# Side-chain changes in an antibody Fv against a DUF1844 protein

The helical site on this DUF1844 domain-containing protein, from a candidate division WOR-3 bacterium, poses a mixed chemical problem. Exposed leucines and isoleucines lie beside a cluster of carboxylates, so a binder must cover nonpolar surface without stranding charged groups away from water. All structures and binding changes described here are computed, not measured in the laboratory.

Target: MTEQQKPNRLAEDIQPSLSALVLSLTATALAYLGNPINPGADNPAPDYPLALYTIDTIQMLKEKTEGNRTTEETELFNDILTQLRMIYIQKTRPEL

Starting Fv: VH: QVQLVQSGAEVKKPGSSVKVSCKASGYSLYWYYTNWVRQAPGQGLEWMGRVSVPRGIRDYAEKFKKRVTITADKSTSTAYMELSSLRSEDTAVYYCARELIFFPVFNYWGQGTLVTVSS VL: EIVLTQSPDFQSVTPKEKVTITCSANSADAEIYWYQQKPDQSPKLWVHGDLPVNSGVPSRFSGSGSGTDFTLTINSLEAEDAATYYCHHYDSSSSTFGGGTKVEIK

Computed backbone of the complex, before any changes:
Amino acid sequence: MTEQQKPNRLAEDIQPSLSALVLSLTATALAYLGNPINPGADNPAPDYPLALYTIDTIQMLKEKTEGNRTTEETELFNDILTQLRMIYIQKTRPEL
Amino acid sequence: QVQLVQSGAEVKKPGSSVKVSCKASGYSLYWYYTNWVRQAPGQGLEWMGRVSVPRGIRDYAEKFKKRVTITADKSTSTAYMELSSLRSEDTAVYYCARELIFFPVFNYWGQGTLVTVSS
Amino acid sequence: EIVLTQSPDFQSVTPKEKVTITCSANSADAEIYWYQQKPDQSPKLWVHGDLPVNSGVPSRFSGSGSGTDFTLTINSLEAEDAATYYCHHYDSSSSTFGGGTKVEIK
């Protein structure tokens, strides 16, 4: 086992964060909405119930982290949820 | 509260450069692009380019790429657009605009900066 | 690079009548976003695809179309809708605006 563990400034710039987790879920939601960020990759087929489940997971994380977010994290949650919900509505509303 | 505040109007001579600033508040530049769009008097919107600080991404419109430099300073939450070798046709209002990664829409704009190029 | 052609350049329309603005892309499968700009103001994101972007955008605005041909519709023009409207496309690493359509109240 190697224990060469010394934090450095470059490693501190690449770390887990609430924002990175939410954006990973956002990419998943977009794939289920039929709008994958990597359209040439092997993406799942659109699945609107699963898109909604993923959007609701992001909402649940926002609620569970209430009072424990930065201003910037809160804005990211709000912006992502607004954008994903708009796409969801557009993809699932009845044809006129 | 999300806000983009740009530097004030400038009057420049032909052949000089201008650097316009765009200070962002209420969000982190880390997960957003800052776009620059200009509008000459009585003309339409013209995209110039964008920057993402943490990803090191700078995309420039072909028309401007030899004369424009778009940068950002994470510590001050400020993006910059510098246009060199100014000509009279560069007289325009210059806007910055926010774009969330994965969502190619400009949902917040700065107030605009008038740059006038005259002798 | 995609070219967006808007038509018409200008409309003068009687209040309460329908306004239709077209945006044609020179490449299939364009995704179109609409912006409203009033004189001496910054542009505002207005319609995303076929829907108003938020409750601040009146429901009389809608978008339609796919492939290369897109429209923005105002189904009953109000005085506050007098503005210039731009279509917009983003393609991986570049962004393009249409030439704009100015709408005035007759």

Numbering is sequential along each chain. Each mutant is compared with the reference, the best design so far, which is initially the starting Fv.

## Heavy-chain Tyr30Asn, Leu100Gly and Asn107Arg

Tyr30 in CDR-H1 grazes target Asp13. In CDR-H3, Leu100 packs against target Asp79 and Ile80, and Asn107 hydrogen-bonds to Asp79. With these changes in place, the target is predicted to be engaged far worse than by the reference. Arg107 forms a salt bridge with Asp79, but Asn30 and Gly100 make no stable contact and the pose shifts. The new ion pair probably cannot compensate for the lost packing.

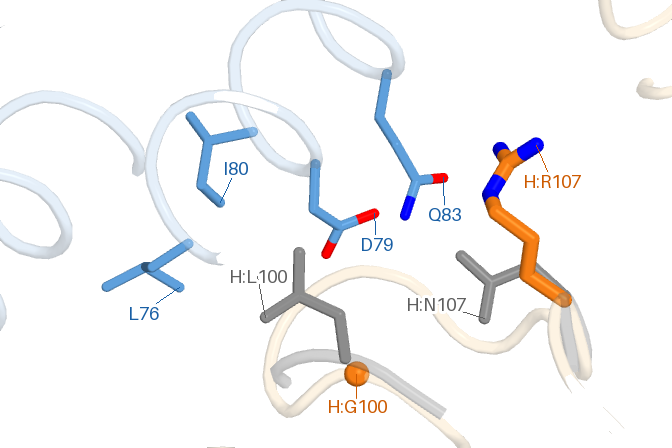
Heavy-chain Asn107Arg and Leu100Gly near target Asp79 and Ile80, with old side chains gray, new ones orange and target residues blue. In every panel, a dashed line is a polar contact in that particular model; the description keeps to bonds found in a majority of the models.

## Heavy-chain Tyr32His, Ile101Phe and Asn107His

Tyr32 rests on target Leu76 and, like Asn107, hydrogen-bonds to Asp79, while Ile101 contacts target Leu23. This mutant is predicted to bind far less tightly than the reference. No reliable pose emerges. Altering two partners of Asp79 at once may be responsible, as may the bulkier Phe101.

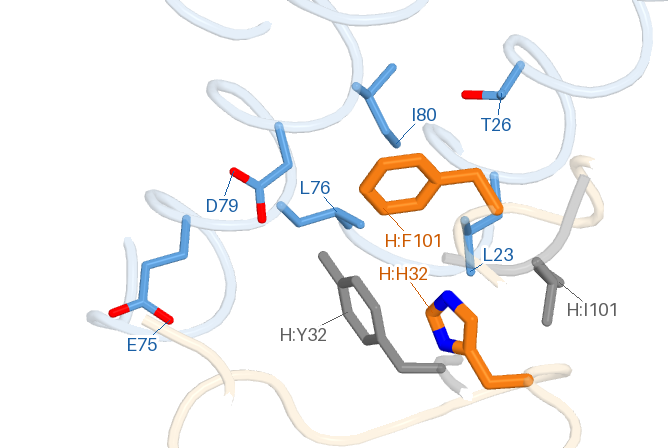
Heavy-chain Ile101Phe and Tyr32His near target Leu23, Leu76 and Asp79.

## Heavy-chain Tyr27Asp and Leu100Gln

Tyr27 lightly contacts target Glu72 and Glu75, and Leu100 covers Asp79 and Ile80. Should the binder carry both changes, its predicted affinity falls sharply. The complex cannot be modelled with confidence. Plausibly, Asp27 is repelled by the glutamates, or the polar Gln100 is a poor partner for Ile80.

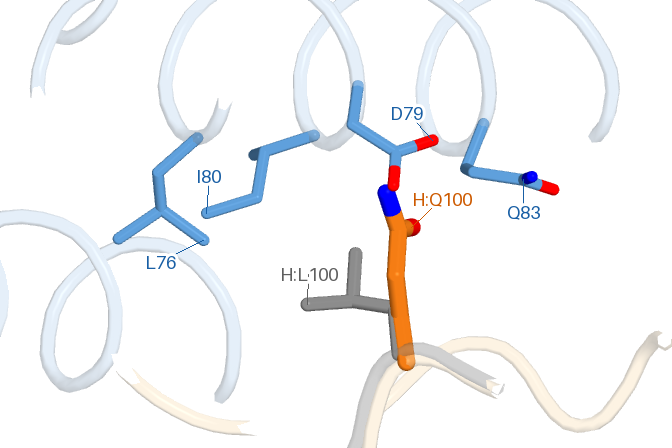
Heavy-chain Leu100Gln, laid onto the reference pose, near target Asp79 and Ile80.

## Heavy-chain Arg98Val and Phe103Met, light-chain Asp50His

Heavy-chain Arg98 forms salt bridges with target Glu75 and Asp79, and light-chain Asp50 forms one with Arg93. Heavy-chain Phe103 sits among target Thr26, Leu30, Gln83, Leu84 and Ile87. When the binder is modified at all three sites, its computed affinity drops steeply. The pose is uncertain, but giving up these ion pairs together with a well-enclosed ring is a likely cause.

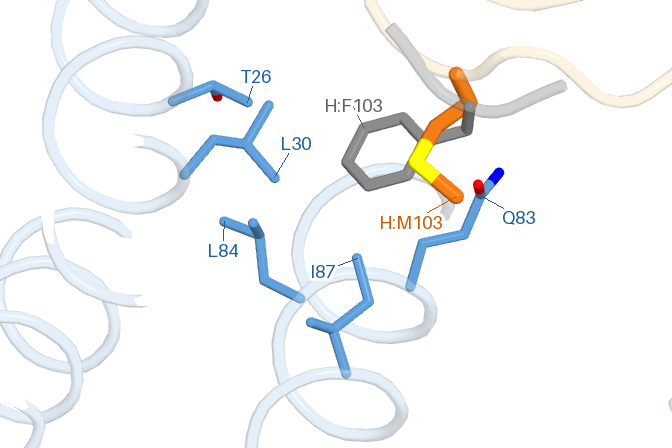
Heavy-chain Phe103Met among target Thr26, Leu30, Gln83, Leu84 and Ile87.

## Heavy-chain Ser28Gly, Phe102His and Phe103Trp

Ser28 lies against target Glu72. Phe102 covers target Leu23, Leu30 and Ile37, next to the pocket holding Phe103. With these changes, the binder is expected to bind much less avidly, and no dependable pose is found. Histidine may be too polar for this patch, or tryptophan too large for the pocket.

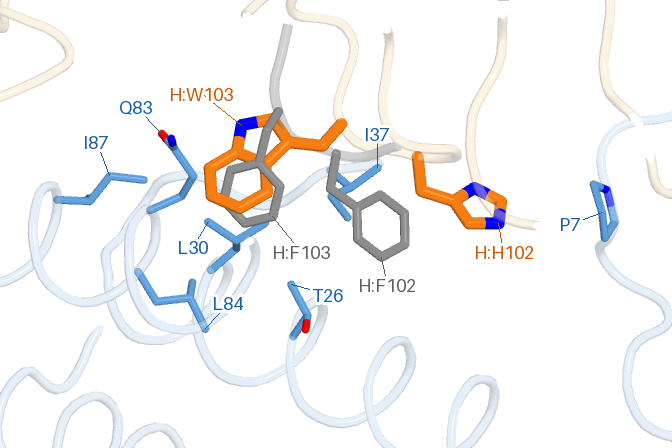
Heavy-chain Phe103Trp and Phe102His near target Leu30, Ile37, Leu84 and Ile87.

## Heavy-chain Ser28Pro, Tyr32Asn and Phe102Leu

Ser28 contacts target Glu72, Tyr32 contacts Leu76 and Asp79, and Phe102 lies on the nonpolar patch around Leu30. With this set in place, modelled engagement is far poorer than for the reference. The binding mode is unresolved. Two aromatic rings give way to smaller side chains, and proline may also distort CDR-H1.

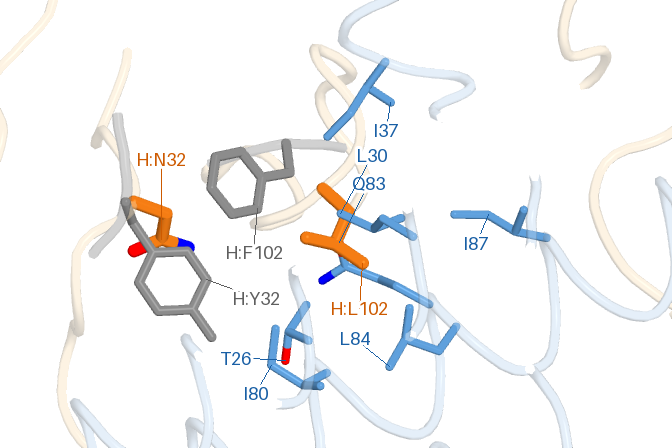
Heavy-chain Phe102Leu and Tyr32Asn, with target Leu30, Ile37 and Ile80.

## Heavy-chain Ser28Gly, Tyr32Phe and Ile101Leu

Ser28 touches target Glu72, the Tyr32 hydroxyl bonds to Asp79, and Ile101 packs against Leu23. The mutant is predicted to bind far less tightly than the reference, and it yields no trustworthy pose. Phenylalanine keeps the ring but lacks the hydroxyl, which suggests that the hydrogen bond matters, although the other changes could contribute.

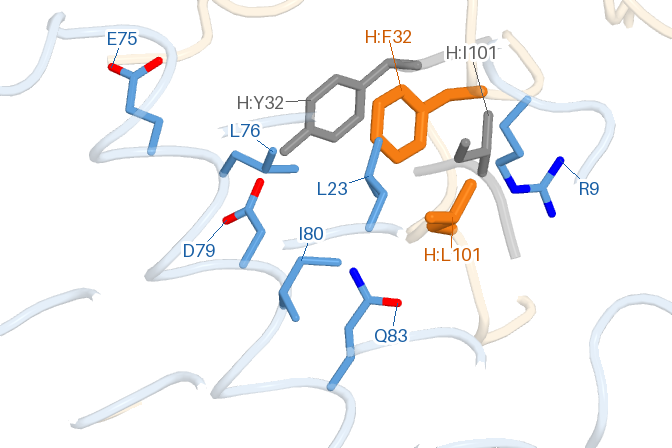
Heavy-chain Ile101Leu and Tyr32Phe near target Leu23, Leu76 and Asp79.

## Heavy-chain Asn107Glu, light-chain Gly49Phe and Val53Ala

Heavy-chain Asn107 hydrogen-bonds to target Asp79, while light-chain Gly49 and Val53 skim Gln90 and Met86, respectively. Should the binder carry these changes, its affinity is expected to fall. Phe49 packs against Gln90, light-chain Asp50 gains a hydrogen bond to that residue, and Ala53 remains marginal. However, Glu107 places a negative charge beside Asp79, and the repulsion probably outweighs these gains.

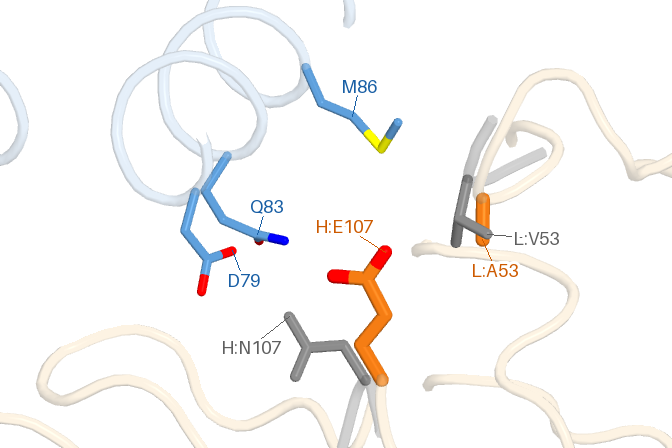
Heavy-chain Asn107Glu and light-chain Val53Ala near target Asp79, Gln83 and Met86.

## Heavy-chain Ser28Asp and Phe102Tyr

Ser28 abuts target Glu72, and Phe102 spans Leu23, Leu30 and Ile37. When the binder is modified at both positions, its predicted affinity rises, and this mutant becomes the reference. Asp28 and Tyr102 keep the same partners, so the contacts do not explain the gain, particularly with an aspartate beside a glutamate. Tyrosine preserves the aromatic face, but neither change can be credited alone.

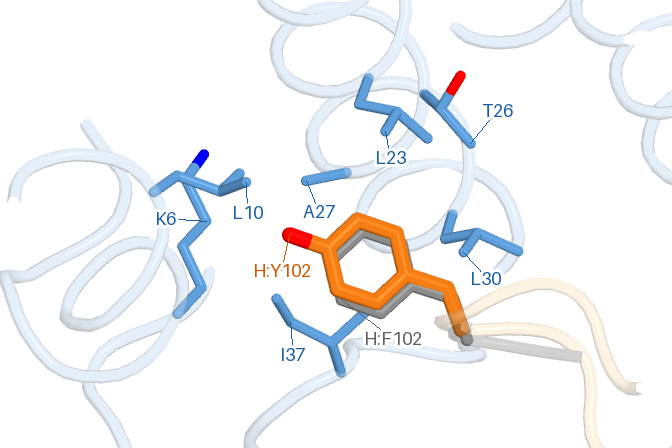
Heavy-chain Phe102Tyr near target Leu23, Thr26, Leu30 and Ile37.

## Heavy-chain Tyr30Ala, Arg98Ser and Ile101Val

In the new reference, Tyr30 packs against target Ile14, Arg98 pairs with Glu75 and Asp79, and Ile101 contacts Leu23. With these changes, the binder is expected to bind less avidly. Val101 still reaches Leu23, but Ala30 and Ser98 lose contact. Heavy-chain Tyr108 now hydrogen-bonds to both carboxylates, while Asn107 releases Asp79. A neutral hydroxyl is probably an incomplete substitute for the arginine's charge.

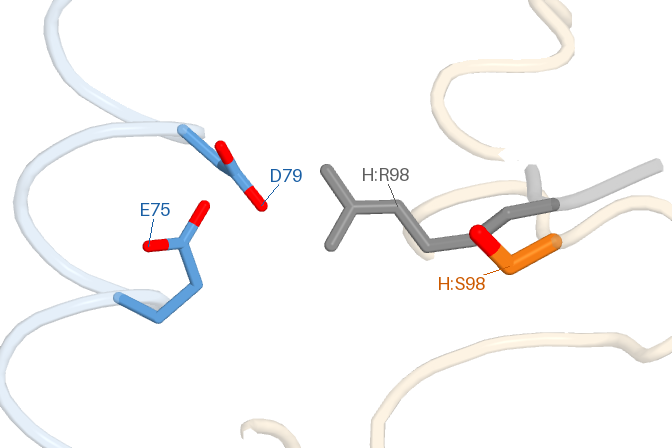
Heavy-chain Arg98Ser near target Glu75 and Asp79.

## Heavy-chain Arg55Trp and Val105Ile

Arg55 in CDR-H2 brushes target Arg9, and Val105 in CDR-H3 brushes Gln83. With both changes in place, the target is engaged worse than by the reference, according to the prediction. Trp55 packs against Arg9 and Leu10 and hydrogen-bonds to the Arg9 backbone, and Ile105 packs against Gln83. Yet heavy-chain Ile101 loses target Leu23 and Asn107 loses Asp79, suggesting that peripheral gains come at the expense of central contacts.

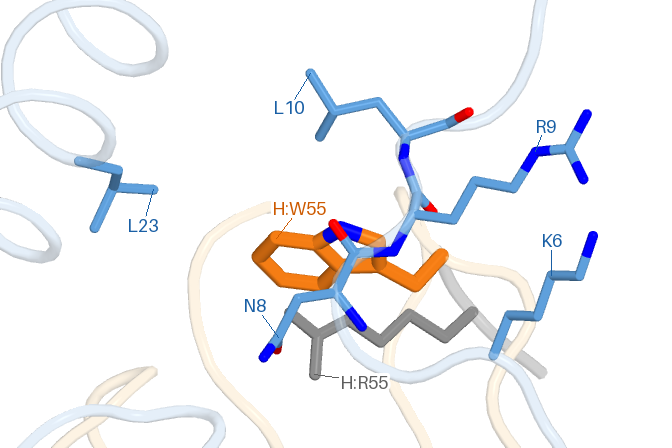
Heavy-chain Arg55Trp near target Asn8, Arg9 and Leu10.

## Heavy-chain Trp31Tyr, Pro54Tyr and Arg55Tyr

Trp31 covers target Leu10, Ile14, Ser19, Ala20, Leu23 and Leu76. Pro54 has no stable partner, and Arg55 just reaches target Arg9. This mutant is predicted to bind less tightly than the reference. Tyr31 hydrogen-bonds to target Ser17 but retains packing only with Ser19 and Leu23. Tyr54 contacts Leu23, and Tyr55 makes no lasting contact. The smaller ring at position 31 may leave too much nonpolar surface uncovered.

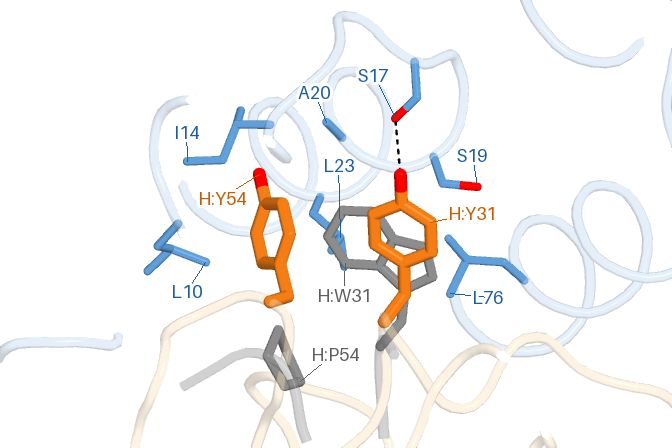
Heavy-chain Trp31Tyr and Pro54Tyr near target Ser17, Ser19, Leu23 and Leu76.

## Heavy-chain Tyr32Ile and Arg98Tyr

Tyr32 and Arg98 both bind target Asp79, and they also contact Leu76 and Glu75, respectively. Should the binder carry both changes, its computed affinity falls by a wide margin. Neither new residue holds a contact. Heavy-chain Trp31 loses target Leu76, and Leu100 moves onto it from Asp79 and Ile80. New hydrogen bonds elsewhere do not compensate, consistent with the original pair anchoring the binder on the acidic cluster.

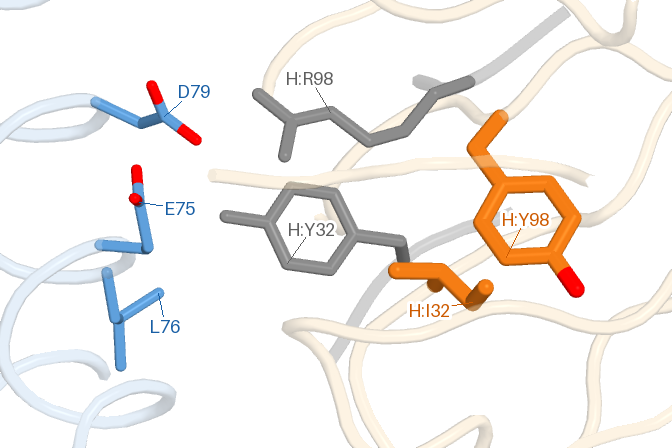
Heavy-chain Tyr32Ile and Arg98Tyr near target Glu75, Leu76 and Asp79.

## Heavy-chain Tyr27Ala, light-chain Glu31Arg and Asp50Trp

Heavy-chain Tyr27 grazes target Glu72 and Glu75. Light-chain Glu31 grazes target Asn35, and Asp50 pairs with Arg93. When the binder is modified in this way, its predicted affinity drops markedly. Ala27 and Arg31 remain marginal, and Trp50 trades the salt bridge for packing against target Gln90 and Glu95. Heavy-chain Tyr108 also replaces Asn107 at Asp79. The lost ion pair is a plausible cause, though it is not isolated.

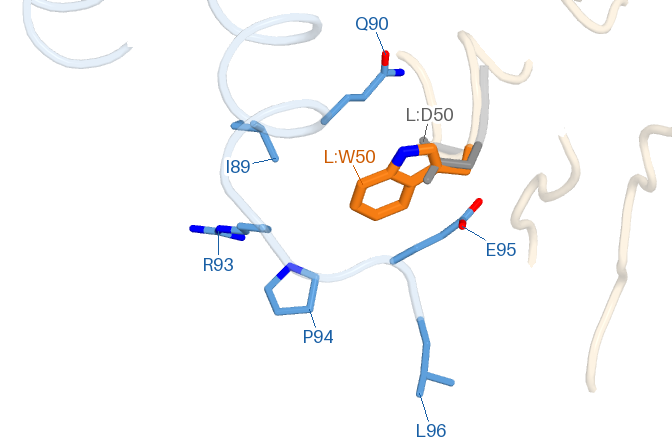
Light-chain Asp50Trp near target Gln90, Arg93 and Glu95.

## Heavy-chain Asp28His and Phe103Asn, light-chain His48Ser

Heavy-chain Asp28 contacts target Glu72, and Phe103 fills the pocket bordered by Leu30, Leu84 and Ile87. Light-chain framework residue His48 packs against target Met86 and makes a backbone hydrogen bond with Gln90. With these changes, the binder is expected to bind far less avidly. No reliable pose is obtained. A small polar amide is probably ill suited to the pocket, and serine offers Met86 little surface.

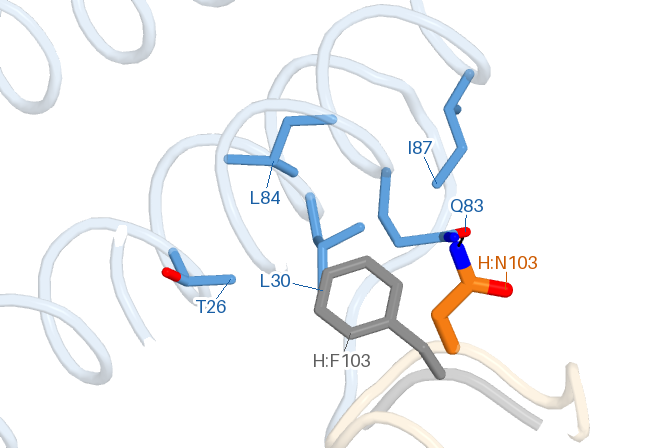
Heavy-chain Phe103Asn among target Thr26, Leu30, Gln83, Leu84 and Ile87.

## Heavy-chain Val53Leu and light-chain Leu51Phe

Heavy-chain Val53 has no stable target contact, whereas light-chain Leu51 in CDR-L2 rests on target Met86 and Ile89. With the pair in place, predicted engagement is worse than for the reference. Leu53 also lacks a partner, although its CDR-H2 neighbours gain contacts with target Asn8 and Ala11. Phe51 packs against Gln90 and Arg93 instead, perhaps because the ring fits the leucine's nonpolar site poorly.

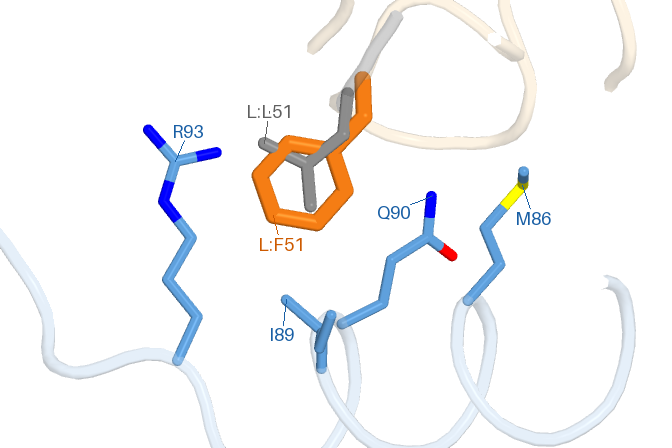
Light-chain Leu51Phe near target Met86, Ile89, Gln90 and Arg93.

## Heavy-chain Ile101Leu and light-chain Leu51Asn

Heavy-chain Ile101 packs against target Leu23, and light-chain Leu51 against Met86 and Ile89. The mutant is computed to bind less tightly than the reference. Leu101 only skims target Asn8 and Leu23, and Asn51 exchanges its packing for a hydrogen bond to Arg93. Both changes give up nonpolar contact, which a single polar bond seems unable to replace.

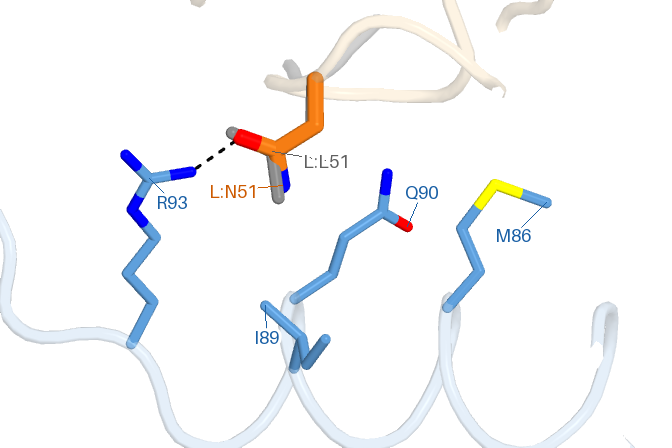
Light-chain Leu51Asn near target Met86, Ile89 and Arg93.

## Heavy-chain Pro54Tyr, Arg55Tyr and Val105Pro

Pro54 has no stable partner, while Arg55 and Val105 lightly touch target Arg9 and Gln83, respectively. Should the binder carry these changes, its predicted affinity rises, and the mutant becomes the reference. Tyr54 packs against target Ile14, Tyr55 has no lasting contact, and Pro105 stays marginal. Heavy-chain Tyr32 adds packing against Asp79.

The same two tyrosines fare worse when combined with Trp31Tyr, so retaining Trp31, introducing Pro105, or both appear to make the difference. Proline may stiffen CDR-H3 in a useful shape.

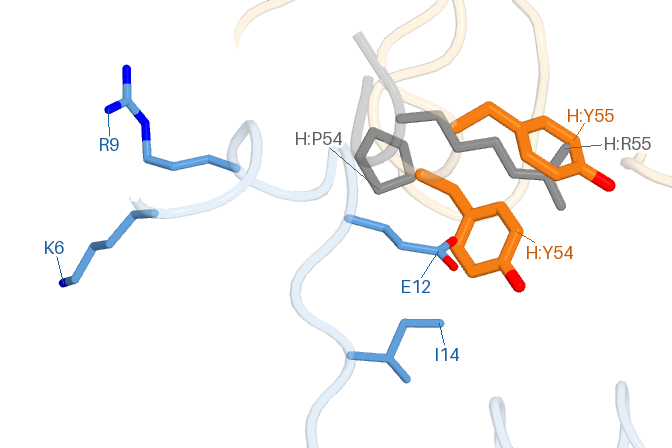
Heavy-chain Pro54Tyr and Arg55Tyr near target Arg9, Glu12 and Ile14.

## The final design and what the predictions favor

The best design carries heavy-chain Ser28Asp, Pro54Tyr, Arg55Tyr, Phe102Tyr and Val105Pro, with the light chain unchanged. It is predicted to bind far better than the starting Fv, through a confidently modelled interface.

Final Fv: VH: QVQLVQSGAEVKKPGSSVKVSCKASGYDLYWYYTNWVRQAPGQGLEWMGRVSVYYGIRDYAEKFKKRVTITADKSTSTAYMELSSLRSEDTAVYYCARELIYFPPFNYWGQGTLVTVSS VL: EIVLTQSPDFQSVTPKEKVTITCSANSADAEIYWYQQKPDQSPKLWVHGDLPVNSGVPSRFSGSGSGTDFTLTINSLEAEDAATYYCHHYDSSSSTFGGGTKVEIK

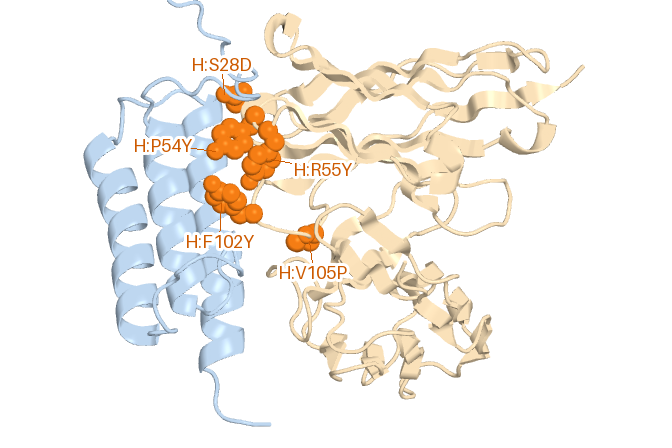
The whole final complex, with the target pale blue, the binder pale orange and the side chains that differ from the start as orange spheres.

Because every mutant combines changes, individual preferences remain inferences. On the target's nonpolar face, the predictions favor large, closely fitted heavy-chain side chains: Trp31 over Ala20, Leu23 and Leu76, Tyr102 over Leu23, Leu30 and Ile37, and Phe103 in the pocket by Leu84 and Ile87. Aliphatic Leu100 and Ile101 complete the cover at target Ile80 and Leu23, and Tyr54 extends it to Ile14.

At target Glu75 and Asp79, they favor a positive charge flanked by neutral hydrogen-bond donors, supplied by heavy-chain Arg98, Tyr32 and Asn107. Farther along that helix, they favor light-chain His48 and Leu51 against target Met86 and Gln90, and the carboxylate of Asp50 opposite Arg93.

The predictions disfavor a negative charge beside target Asp79, loss of the salt bridges, small or polar replacements for the central nonpolar residues, and added peripheral bulk that costs central contacts. Both predicted gains leave the anchoring chemistry intact and come from conservative or peripheral changes.